Student: The target is a DUF3768 domain-containing protein from Sphingomonadaceae, with this sequence: MTSTISRIAELNDRVRLGLDRNARIVMTATCLATLAGGDRIVSEAVAQAAVLAAVRRYEFKPDDGPKRNYGQFELEGHIVCFRIDYYDPSLEWGSEDPADAAVTVRVLTIMLPCDD

The starting nanobody, numbered sequentially along its chain, is: QGQLVESGGGLVQPGGSLRLSCADAGSSSNVIERGWYRQAPGKERELVARIDNAGSISYADFVKGRFTISRDNAKSTLYLQMNSLKPEDTAMYYCAKLVLTPLGLFLEYWGQGTRVTVSA

The predicted pose of the binder on its target:
């Protein structure tokens, strides 16, 4: 019924799981600084690893939408979210077809809700 | 405290010019790209112009030769020369930079923006 949506969700999962070599994983500087200032997370490298692990383990809720392109979770007492955007290979324009990996570069942005 | 500070916005008549500046008080190491973005009320933020560390420049189609991005590495400042301004250019203009970390993550930094208003 919605095989295009299912394909998009599959490609989005590959990015979230670190399986898409052409994707960009982006974090806002404010998100990193906020997380790196916590009690358990004492460096930017540890904060990056912790956020990536949390994104990888994210369990989508029923109302997150069928494309699996947005999620929100708590980490170290802060709300963190991620969003996947679809670009052409030059990163200048939106993708012509997000269901076609050959013409799409996915950018997963990790941020605080105020960054969105 | 933010590392990017925009200036040079203001009110201008159609056909006028403005020069935006973005001072970067932070480290310039591993900056791979700098750019200008804009956001009009009720619209999504959109790319205006970007320049990478090799000097390659890209402009959005709506620029149509009216704007020029440039940088002064000695002053750590990015510029946007905006000519032939139209009411459609009215927006908050943001400076941004993209930094590649040793772990391979991209960090994006944003300024607080400078307002440009082109009166009809």
């Amino acid at each position: 019924m919605t095989s295009t949506i299912s394909r998009i969700a599959e490609l989005n999962d590959r990015v979230r799981l670190g399986l898409d070599r052409n994707a960009r994983i982006v974090m806002t500087a404010t998100c990193l600084a906020t997380l790196a200032g916590g009690d358990r997370i004492v460096s930017e490298a540890v904060a990056q690893a912790a956020v990536l692990a949390a994104v990888r383990r994210y369990e989508f809720k029923p109302d997150d939408g069928p494309k699996r392109n947005y999620g929100q979770f708590e980490l170290e007492g802060h709300i963190v979210c991620f969003r996947i955007d679809y670009y052409d290979p030059s990163l200048e324009w939106g993708s012509e077809d997000p269901a076609d990996a050959a013409v799409t570069v996915r950018v997963l942005t990790i941020m605080l809700p105020c960054d969105d | 405290q933010g590392q990017l500070v925009e200036s040079g916005g203001g009110l201008v008549q159609p056909g006028g010019s403005l020069r935006l500046s973005c001072a970067d008080a932070g480290s310039s190491s591993n900056v791979i790209e700098r750019g200008w973005y804009r956001q009009a009320p009720g619209k999504e933020r959109e790319l205006v112009a970007r320049i990478d560390n090799a000097g390659s420049i890209s402009y959005a189609d709506f620029v149509k030769g009216r704007f020029t991005i440039s940088r002064d590495n000695a002053k750590s400042t990015l510029y946007l020369q905006m000519n032939s301004l139209k009411p459609e250019d009215t927006a908050m203009y943001y400076c941004a930079k993209l930094v590649l970390t040793p772990l391979g993550l991209f960090l994006e930094y944003w300024g607080q923006g400078t307002r440009v208003t082109v009166s009809a």

Every structure and binding change here comes from a computational model of the interface, and none is measured.

In the first step, what does phenylalanine in place of the binder's Leu107 do?

Tutor: Predicted affinity is lower. Leu107, in CDR3, rests against the target's Met27 and Leu32, whereas the phenylalanine variant has no reliable pose. Both side chains are hydrophobic, so the ring may simply be too bulky for this spot. The starting design remains the running best.

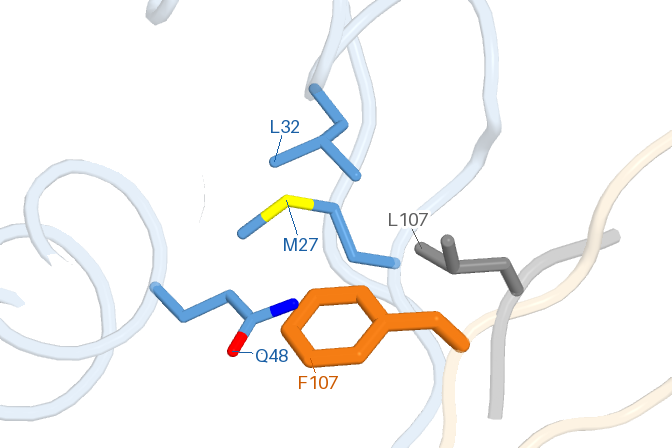
Phenylalanine (orange) in place of Leu107 (gray), with target residues Met27, Leu32 and Gln48 in blue. Only one of the repeated predictions is pictured each time, with dashes for its possible hydrogen bonds; the text follows the consensus of the predictions, so the two can differ.

Student: What about leucine in place of its CDR3 neighbor, Glu108?

Tutor: Computed binding goes up, and this becomes the running best. Glutamate touches the target's Val26 and Thr28, while its backbone hydrogen bonds to the backbones of Met27 and Ala29. Leucine keeps those bonds and the Val26 contact, though not the one with Thr28. No new contact explains the gain, but a nonpolar side chain probably suits Val26 better than a charge that prefers water.

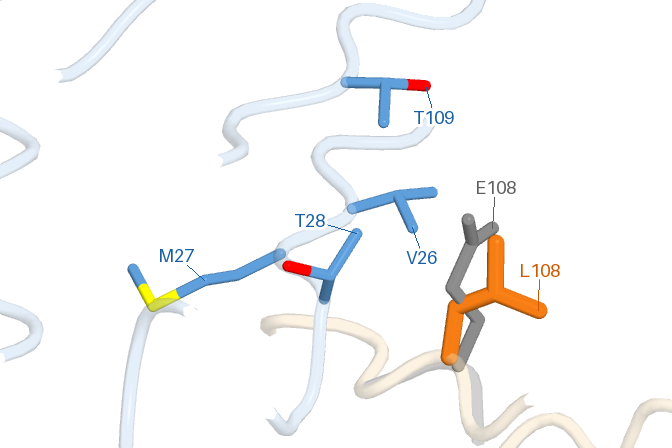
Leucine in place of Glu108, with target residues Val26, Met27, Thr28 and Thr109.

Student: Over in CDR2, how does glycine in place of Arg50 fare?

Tutor: The predicted effect is negative. Arginine lies against the target's Leu91 and donates a hydrogen bond to its backbone. Glycine has no side chain to reach that loop and makes no lasting contact with the target, which likely accounts for the loss. Arg50 stays.

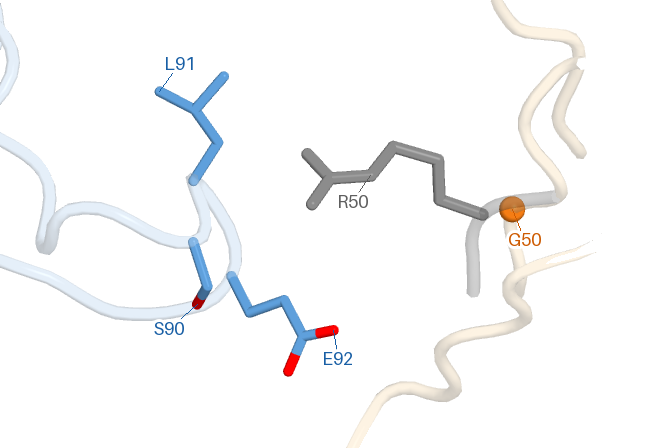
Glycine in place of Arg50, with target residues Ser90, Leu91 and Glu92.

Student: And arginine in place of Phe106, in CDR3?

Tutor: That is expected to reduce affinity sharply, so it is dropped. Phe106 lies along a target strand, touching Arg24, Ile25 and Val26 and pairing its backbone with Ile25 and Met27. With arginine, the model cannot place the binder with confidence. Repulsion from the target's positively charged Arg24 is a plausible cause.

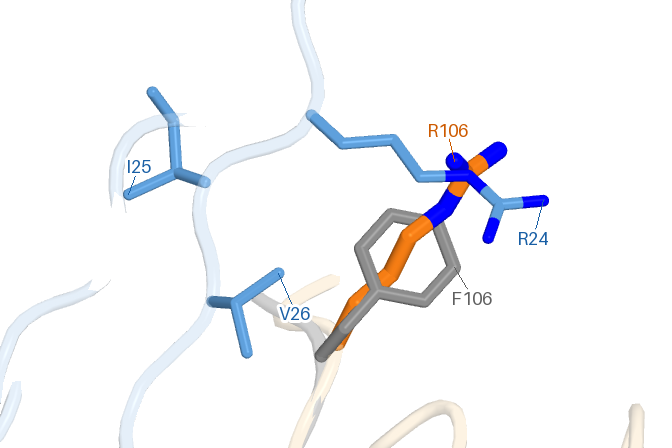
Arginine in place of Phe106, laid onto the earlier design's pose, with target residues Arg24, Ile25 and Val26.

Student: What happens with asparagine in place of Arg50?

Tutor: Computed binding goes far down, and the running best is unchanged. Arginine's contacts with the target's Leu91 give way to an uncertain pose. Asparagine can donate hydrogen bonds too, but it is neutral and much shorter, so it may be unable to reach the same backbone.

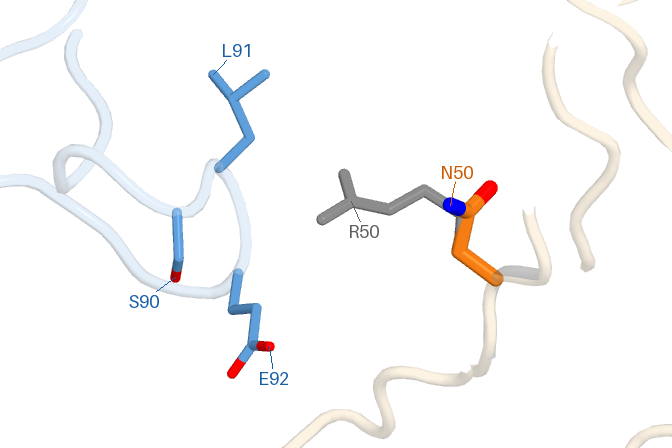
Asparagine in place of Arg50, overlaid on the earlier design's pose, with target residues Ser90, Leu91 and Glu92.

Student: The next step puts tyrosine in place of Leu107. What follows?

Tutor: Predicted affinity is much lower, so leucine stays. As with phenylalanine, no dependable pose emerges to compare with leucine's fit against the target's Met27 and Leu32. Both results suggest that an aromatic ring fits poorly, and tyrosine also brings a polar hydroxyl to a greasy patch.

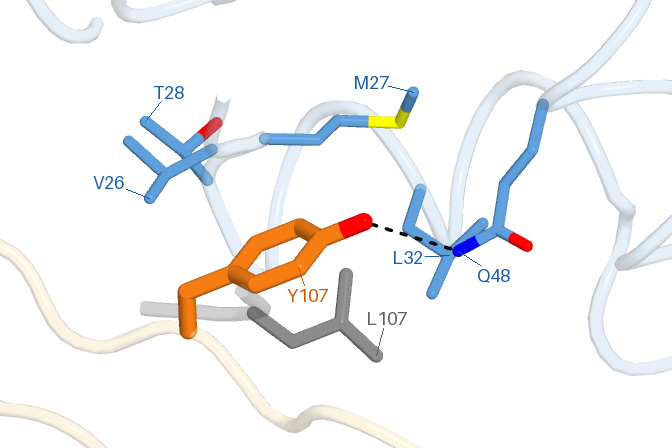
Tyrosine in place of Leu107, with target residues Val26, Met27, Thr28, Leu32 and Gln48.

Student: How about tyrosine in place of Arg50?

Tutor: The predicted effect is strongly negative, and arginine is kept. The variant's placement is too uncertain to show any substitute for the hydrogen bond to the target's Leu91. Tiny, polar and aromatic replacements all lose here, which suggests that this design benefits from arginine's flexible reach or its charge.

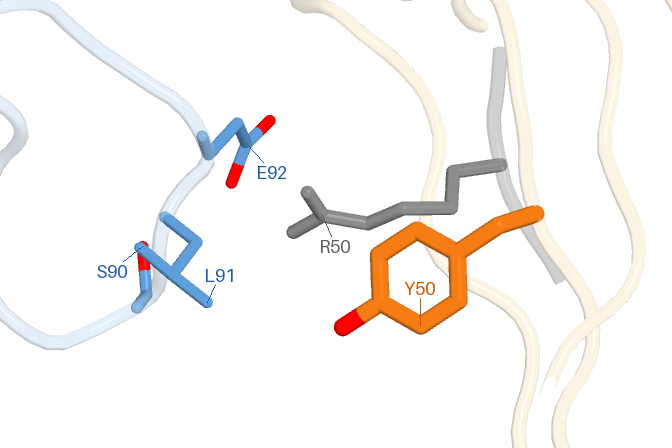
Tyrosine in place of Arg50, with target residues Ser90, Leu91 and Glu92.

Student: At the end of CDR3, what does arginine in place of Tyr109 do?

Tutor: Computed binding goes down steeply, so the replacement is set aside. Tyr109 sits against Ala29, in a target helix, while the arginine variant finds no convincing pose. A flat ring may cover alanine's methyl group in a way that a flexible, charged chain cannot.

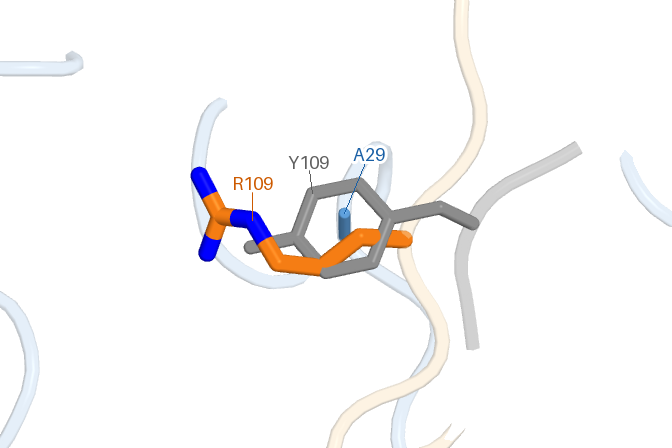
Arginine in place of Tyr109, with the target's Ala29.

Student: And the opposite charge, aspartate in place of Tyr109?

Tutor: Predicted affinity is again far lower, and tyrosine stays. The model settles on no trustworthy arrangement to replace the one with tyrosine on the target's Ala29. Since either charge does badly, the missing ring probably matters more than the sign of the charge.

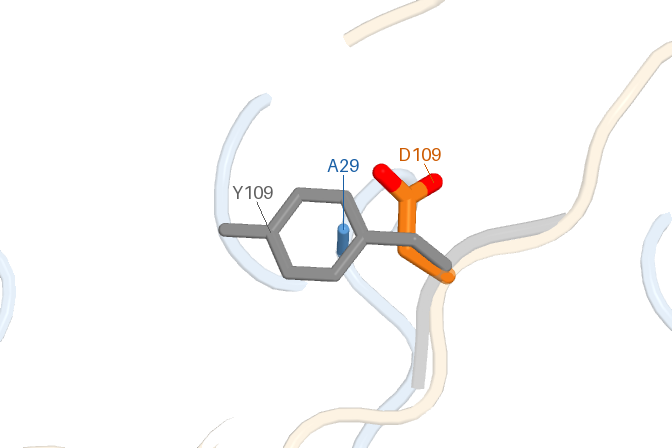
Aspartate in place of Tyr109, laid onto the earlier design's pose, with the target's Ala29.

Student: What comes of glutamate in place of Phe106?

Tutor: It is expected to enhance affinity, and it joins Leu108 in the running best. Glutamate keeps the backbone bonds to the target's Ile25 and Met27 and still touches Arg24 and Val26. It gives up packing against Ile25 but forms a salt bridge with Arg24. Given arginine's result here, charge pairing is the likely reason for the gain.

Elsewhere, the binder's Leu108 gains contact with the target's Thr28, while its Arg50 loses the hydrogen bond to the target's Leu91 and its Leu103 loses contact with the target's Ala45.

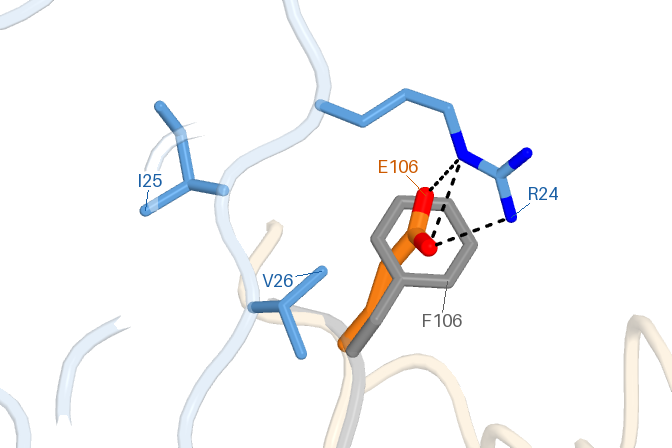
Glutamate in place of Phe106, with target residues Arg24, Ile25 and Val26.

Student: Earlier in CDR3, what about asparagine in place of Leu103?

Tutor: Computed binding goes down, so Leu103 is retained. Leucine leans on Gln48, in a target helix, and asparagine hydrogen bonds to it instead. However, the binder's Thr101 loses its own hydrogen bond to Gln48, and its Leu105 comes away from the target's Leu52. The new bond apparently does not repay what the neighbors lose.

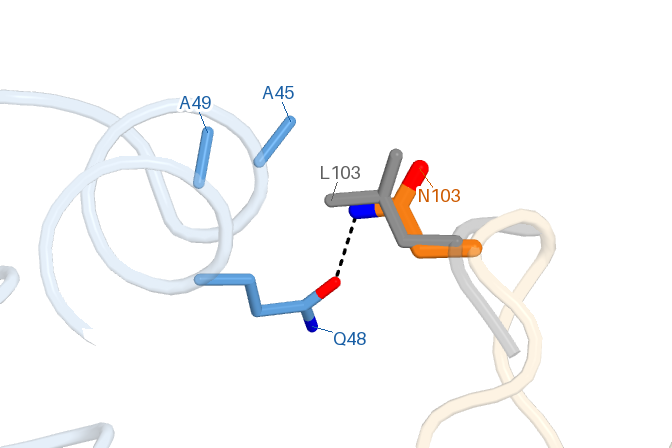
Asparagine in place of Leu103, with target residues Ala45, Gln48 and Ala49.

Student: How does serine in place of Tyr109 turn out?

Tutor: The predicted effect is large and negative, leaving the running best as it is. Serine only grazes the target's Ala29, where tyrosine sits firmly. The binder also shifts, and its Leu108 loses contact with the target's Thr28. Serine is neutral, so charge alone cannot explain the losses at this position, and the ring may help hold the binder's orientation.

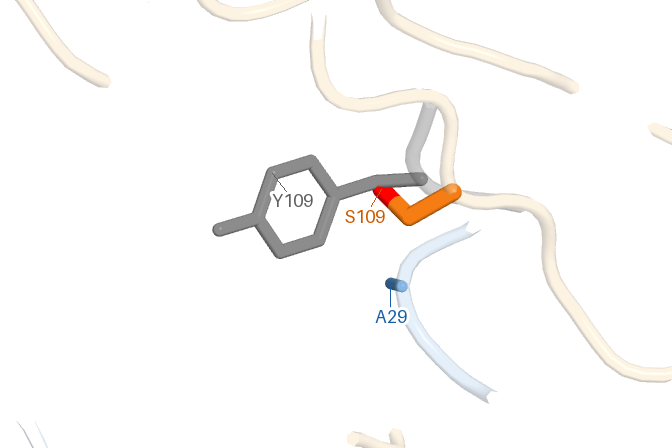
Serine in place of Tyr109, with the target's Ala29.

Student: What if glutamate goes back in place of Leu108?

Tutor: Predicted affinity is lower, and leucine carries on. Glutamate preserves the backbone bonds to the target's Met27 and Ala29 and the Val26 contact, but loses Thr28. Leucine wins both comparisons, whichever residue touches Thr28, so its nonpolar character beside Val26 seems the better explanation.

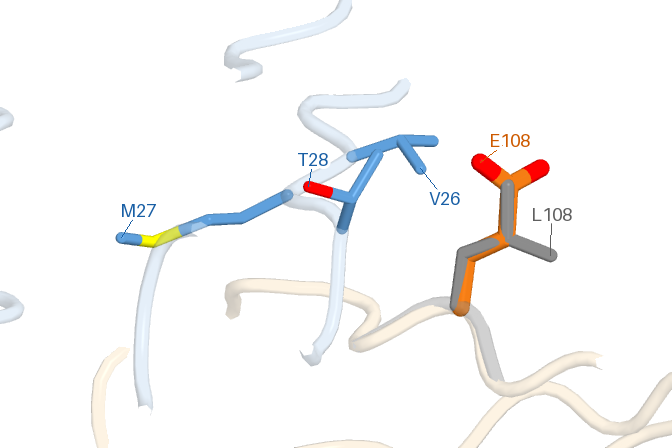
Glutamate in place of Leu108, with target residues Val26, Met27 and Thr28.

Student: Near the start of CDR3, what does lysine in place of Leu98 do?

Tutor: It is expected to reduce affinity greatly and is not kept. Leu98 only brushes the target's Arg24 and Val26, yet the lysine variant has no well-defined pose. Such light contacts do not explain so large a loss. A positive charge near Arg24 may be unfavorable, or leucine may support the shape of CDR3.

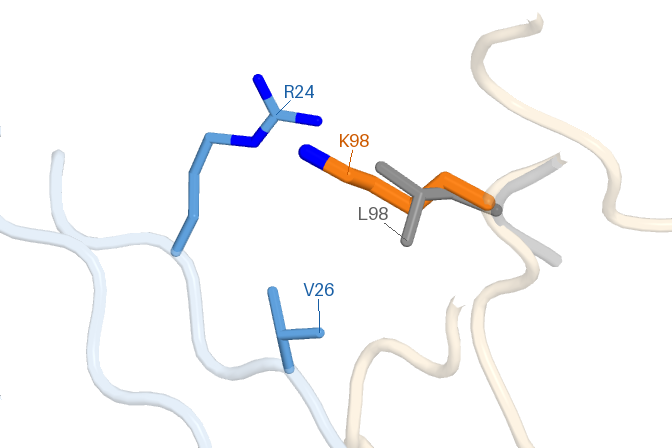
Lysine in place of Leu98, overlaid on the earlier design's pose, with target residues Arg24 and Val26.

Student: In CDR1, how about tryptophan in place of Glu33?

Tutor: The predicted effect is negative, so Glu33 stays. In the running best it forms a salt bridge with the target's Arg24. Tryptophan makes no consistent target contact, and the binder's Leu105 also loses touch with the target's Leu52. This again suggests that Arg24 favors acidic partners.

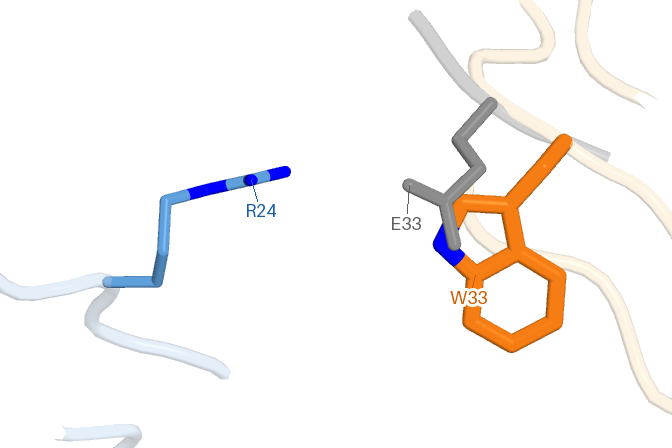
Tryptophan in place of Glu33, with the target's Arg24.

Student: And asparagine in place of Leu108?

Tutor: Computed binding goes down a long way, and the running best holds. Leucine covers the target's Val26 and Thr28 while its backbone pairs with Met27 and Ala29, but the asparagine variant cannot be placed reliably. The two side chains are similar in size, which points to polarity as the problem.

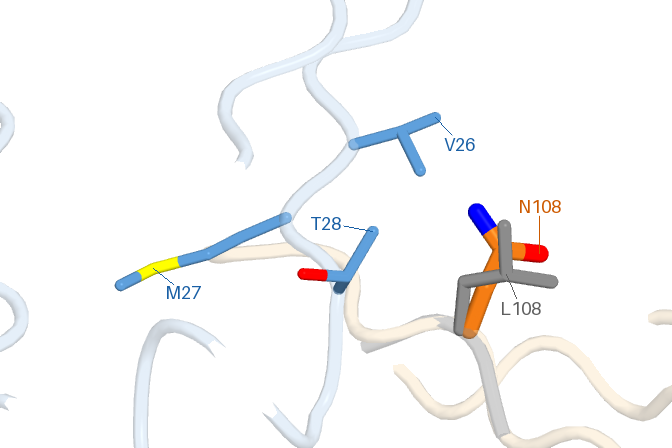
Asparagine in place of Leu108, laid onto the earlier design's pose, with target residues Val26, Met27 and Thr28.

Student: What does isoleucine in place of Leu105, also in CDR3, do?

Tutor: Predicted affinity is higher, making this the running best. Leucine touches Ile25 and Met27 on the target's strand and Gln48 and Leu52 on its helix. Isoleucine keeps all but Ile25, so the contacts alone do not explain the gain. Its branch close to the backbone favors an extended shape, which might steady the adjoining stretch that pairs with the target strand.

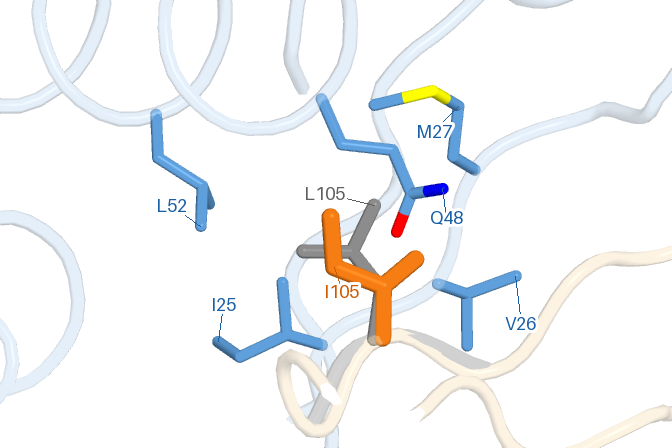
Isoleucine in place of Leu105, with target residues Ile25, Val26, Met27, Gln48 and Leu52.

Student: And isoleucine in place of Leu107?

Tutor: Computed binding is essentially unchanged, so the running best keeps leucine. Isoleucine still meets the target's Met27 and Leu32 and adds Ala29, while the binder's Leu108 loses the target's Thr28. Those changes may offset each other. The position seems to tolerate an aliphatic side chain of this size better than a ring.

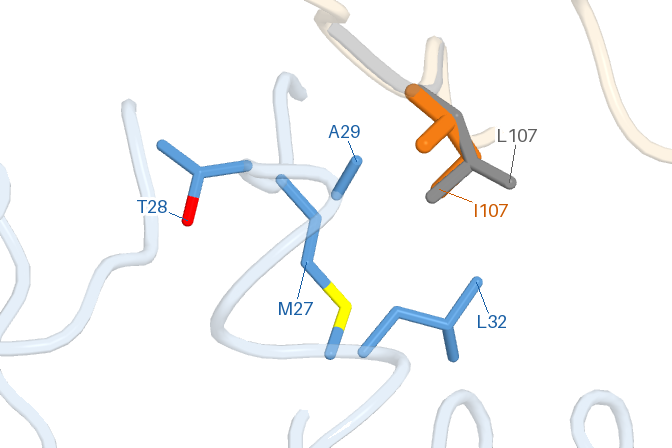
Isoleucine in place of Leu107, with target residues Met27, Thr28, Ala29 and Leu32.

Student: What about tyrosine in place of Leu108?

Tutor: Predicted affinity is much lower, and leucine is retained. Tyrosine maintains the backbone bonds to the target's Met27 and Ala29 but loses leucine's packing against Val26 and Thr28. Backbone pairing appears insufficient without a side chain that fits, and the rigid ring may be unable to settle there.

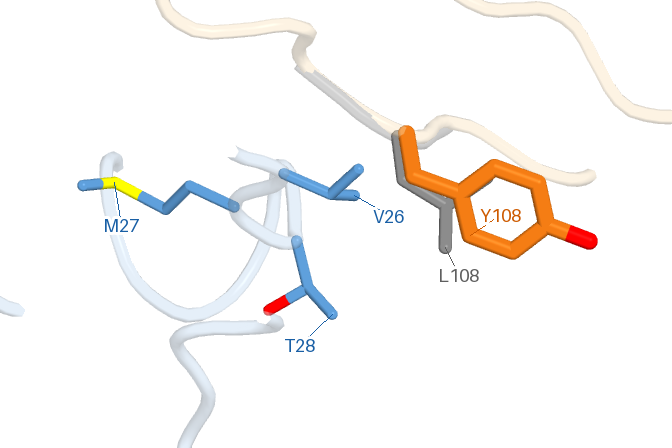
Tyrosine in place of Leu108, with target residues Val26, Met27 and Thr28.

Student: Which design is best overall?

Tutor: The one with isoleucine in place of Leu105, glutamate in place of Phe106 and leucine in place of Glu108. Its predicted affinity is far higher than the starting design's, and its interface is modelled with confidence. Its sequence is: QGQLVESGGGLVQPGGSLRLSCADAGSSSNVIERGWYRQAPGKERELVARIDNAGSISYADFVKGRFTISRDNAKSTLYLQMNSLKPEDTAMYYCAKLVLTPLGIELLYWGQGTRVTVSA

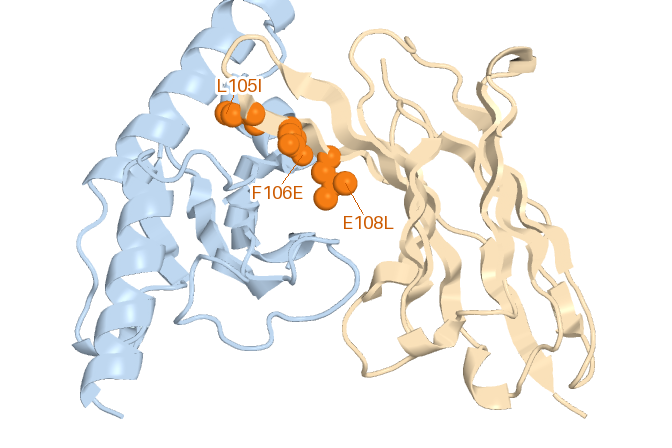
The whole final complex, with the target in pale blue, the binder in pale orange and the side chains that differ from the start as orange spheres.

Student: So what does this target want from a binder?

Tutor: The predictions favor a CDR3 whose backbone, at positions 106 and 108, pairs with the target's Ile25, Met27 and Ala29. Around that pairing they favor medium-sized aliphatic side chains: isoleucine at 105 against the target's Met27, Gln48 and Leu52, leucine or isoleucine at 107 against Met27 and Leu32, and leucine at 108 over Val26. The binder's Glu106 and Glu33 supply negative charge for the target's Arg24, and its Tyr109 covers the target's Ala29.

They also favor keeping the binder's Leu98, and its Leu103 alongside Thr101 at the target's Gln48. The binder's Arg50 beats every replacement tried, but those comparisons precede Glu106. In the final design it lacks its original hydrogen bond and sits near the like charge of the target's Arg24, so its value there is less certain.

The choices to avoid, by these predictions, are positive charge at binder positions 98 and 106, aromatic rings at 107, polar or bulky side chains at 108, and giving up the acid at 33 or the ring at 109.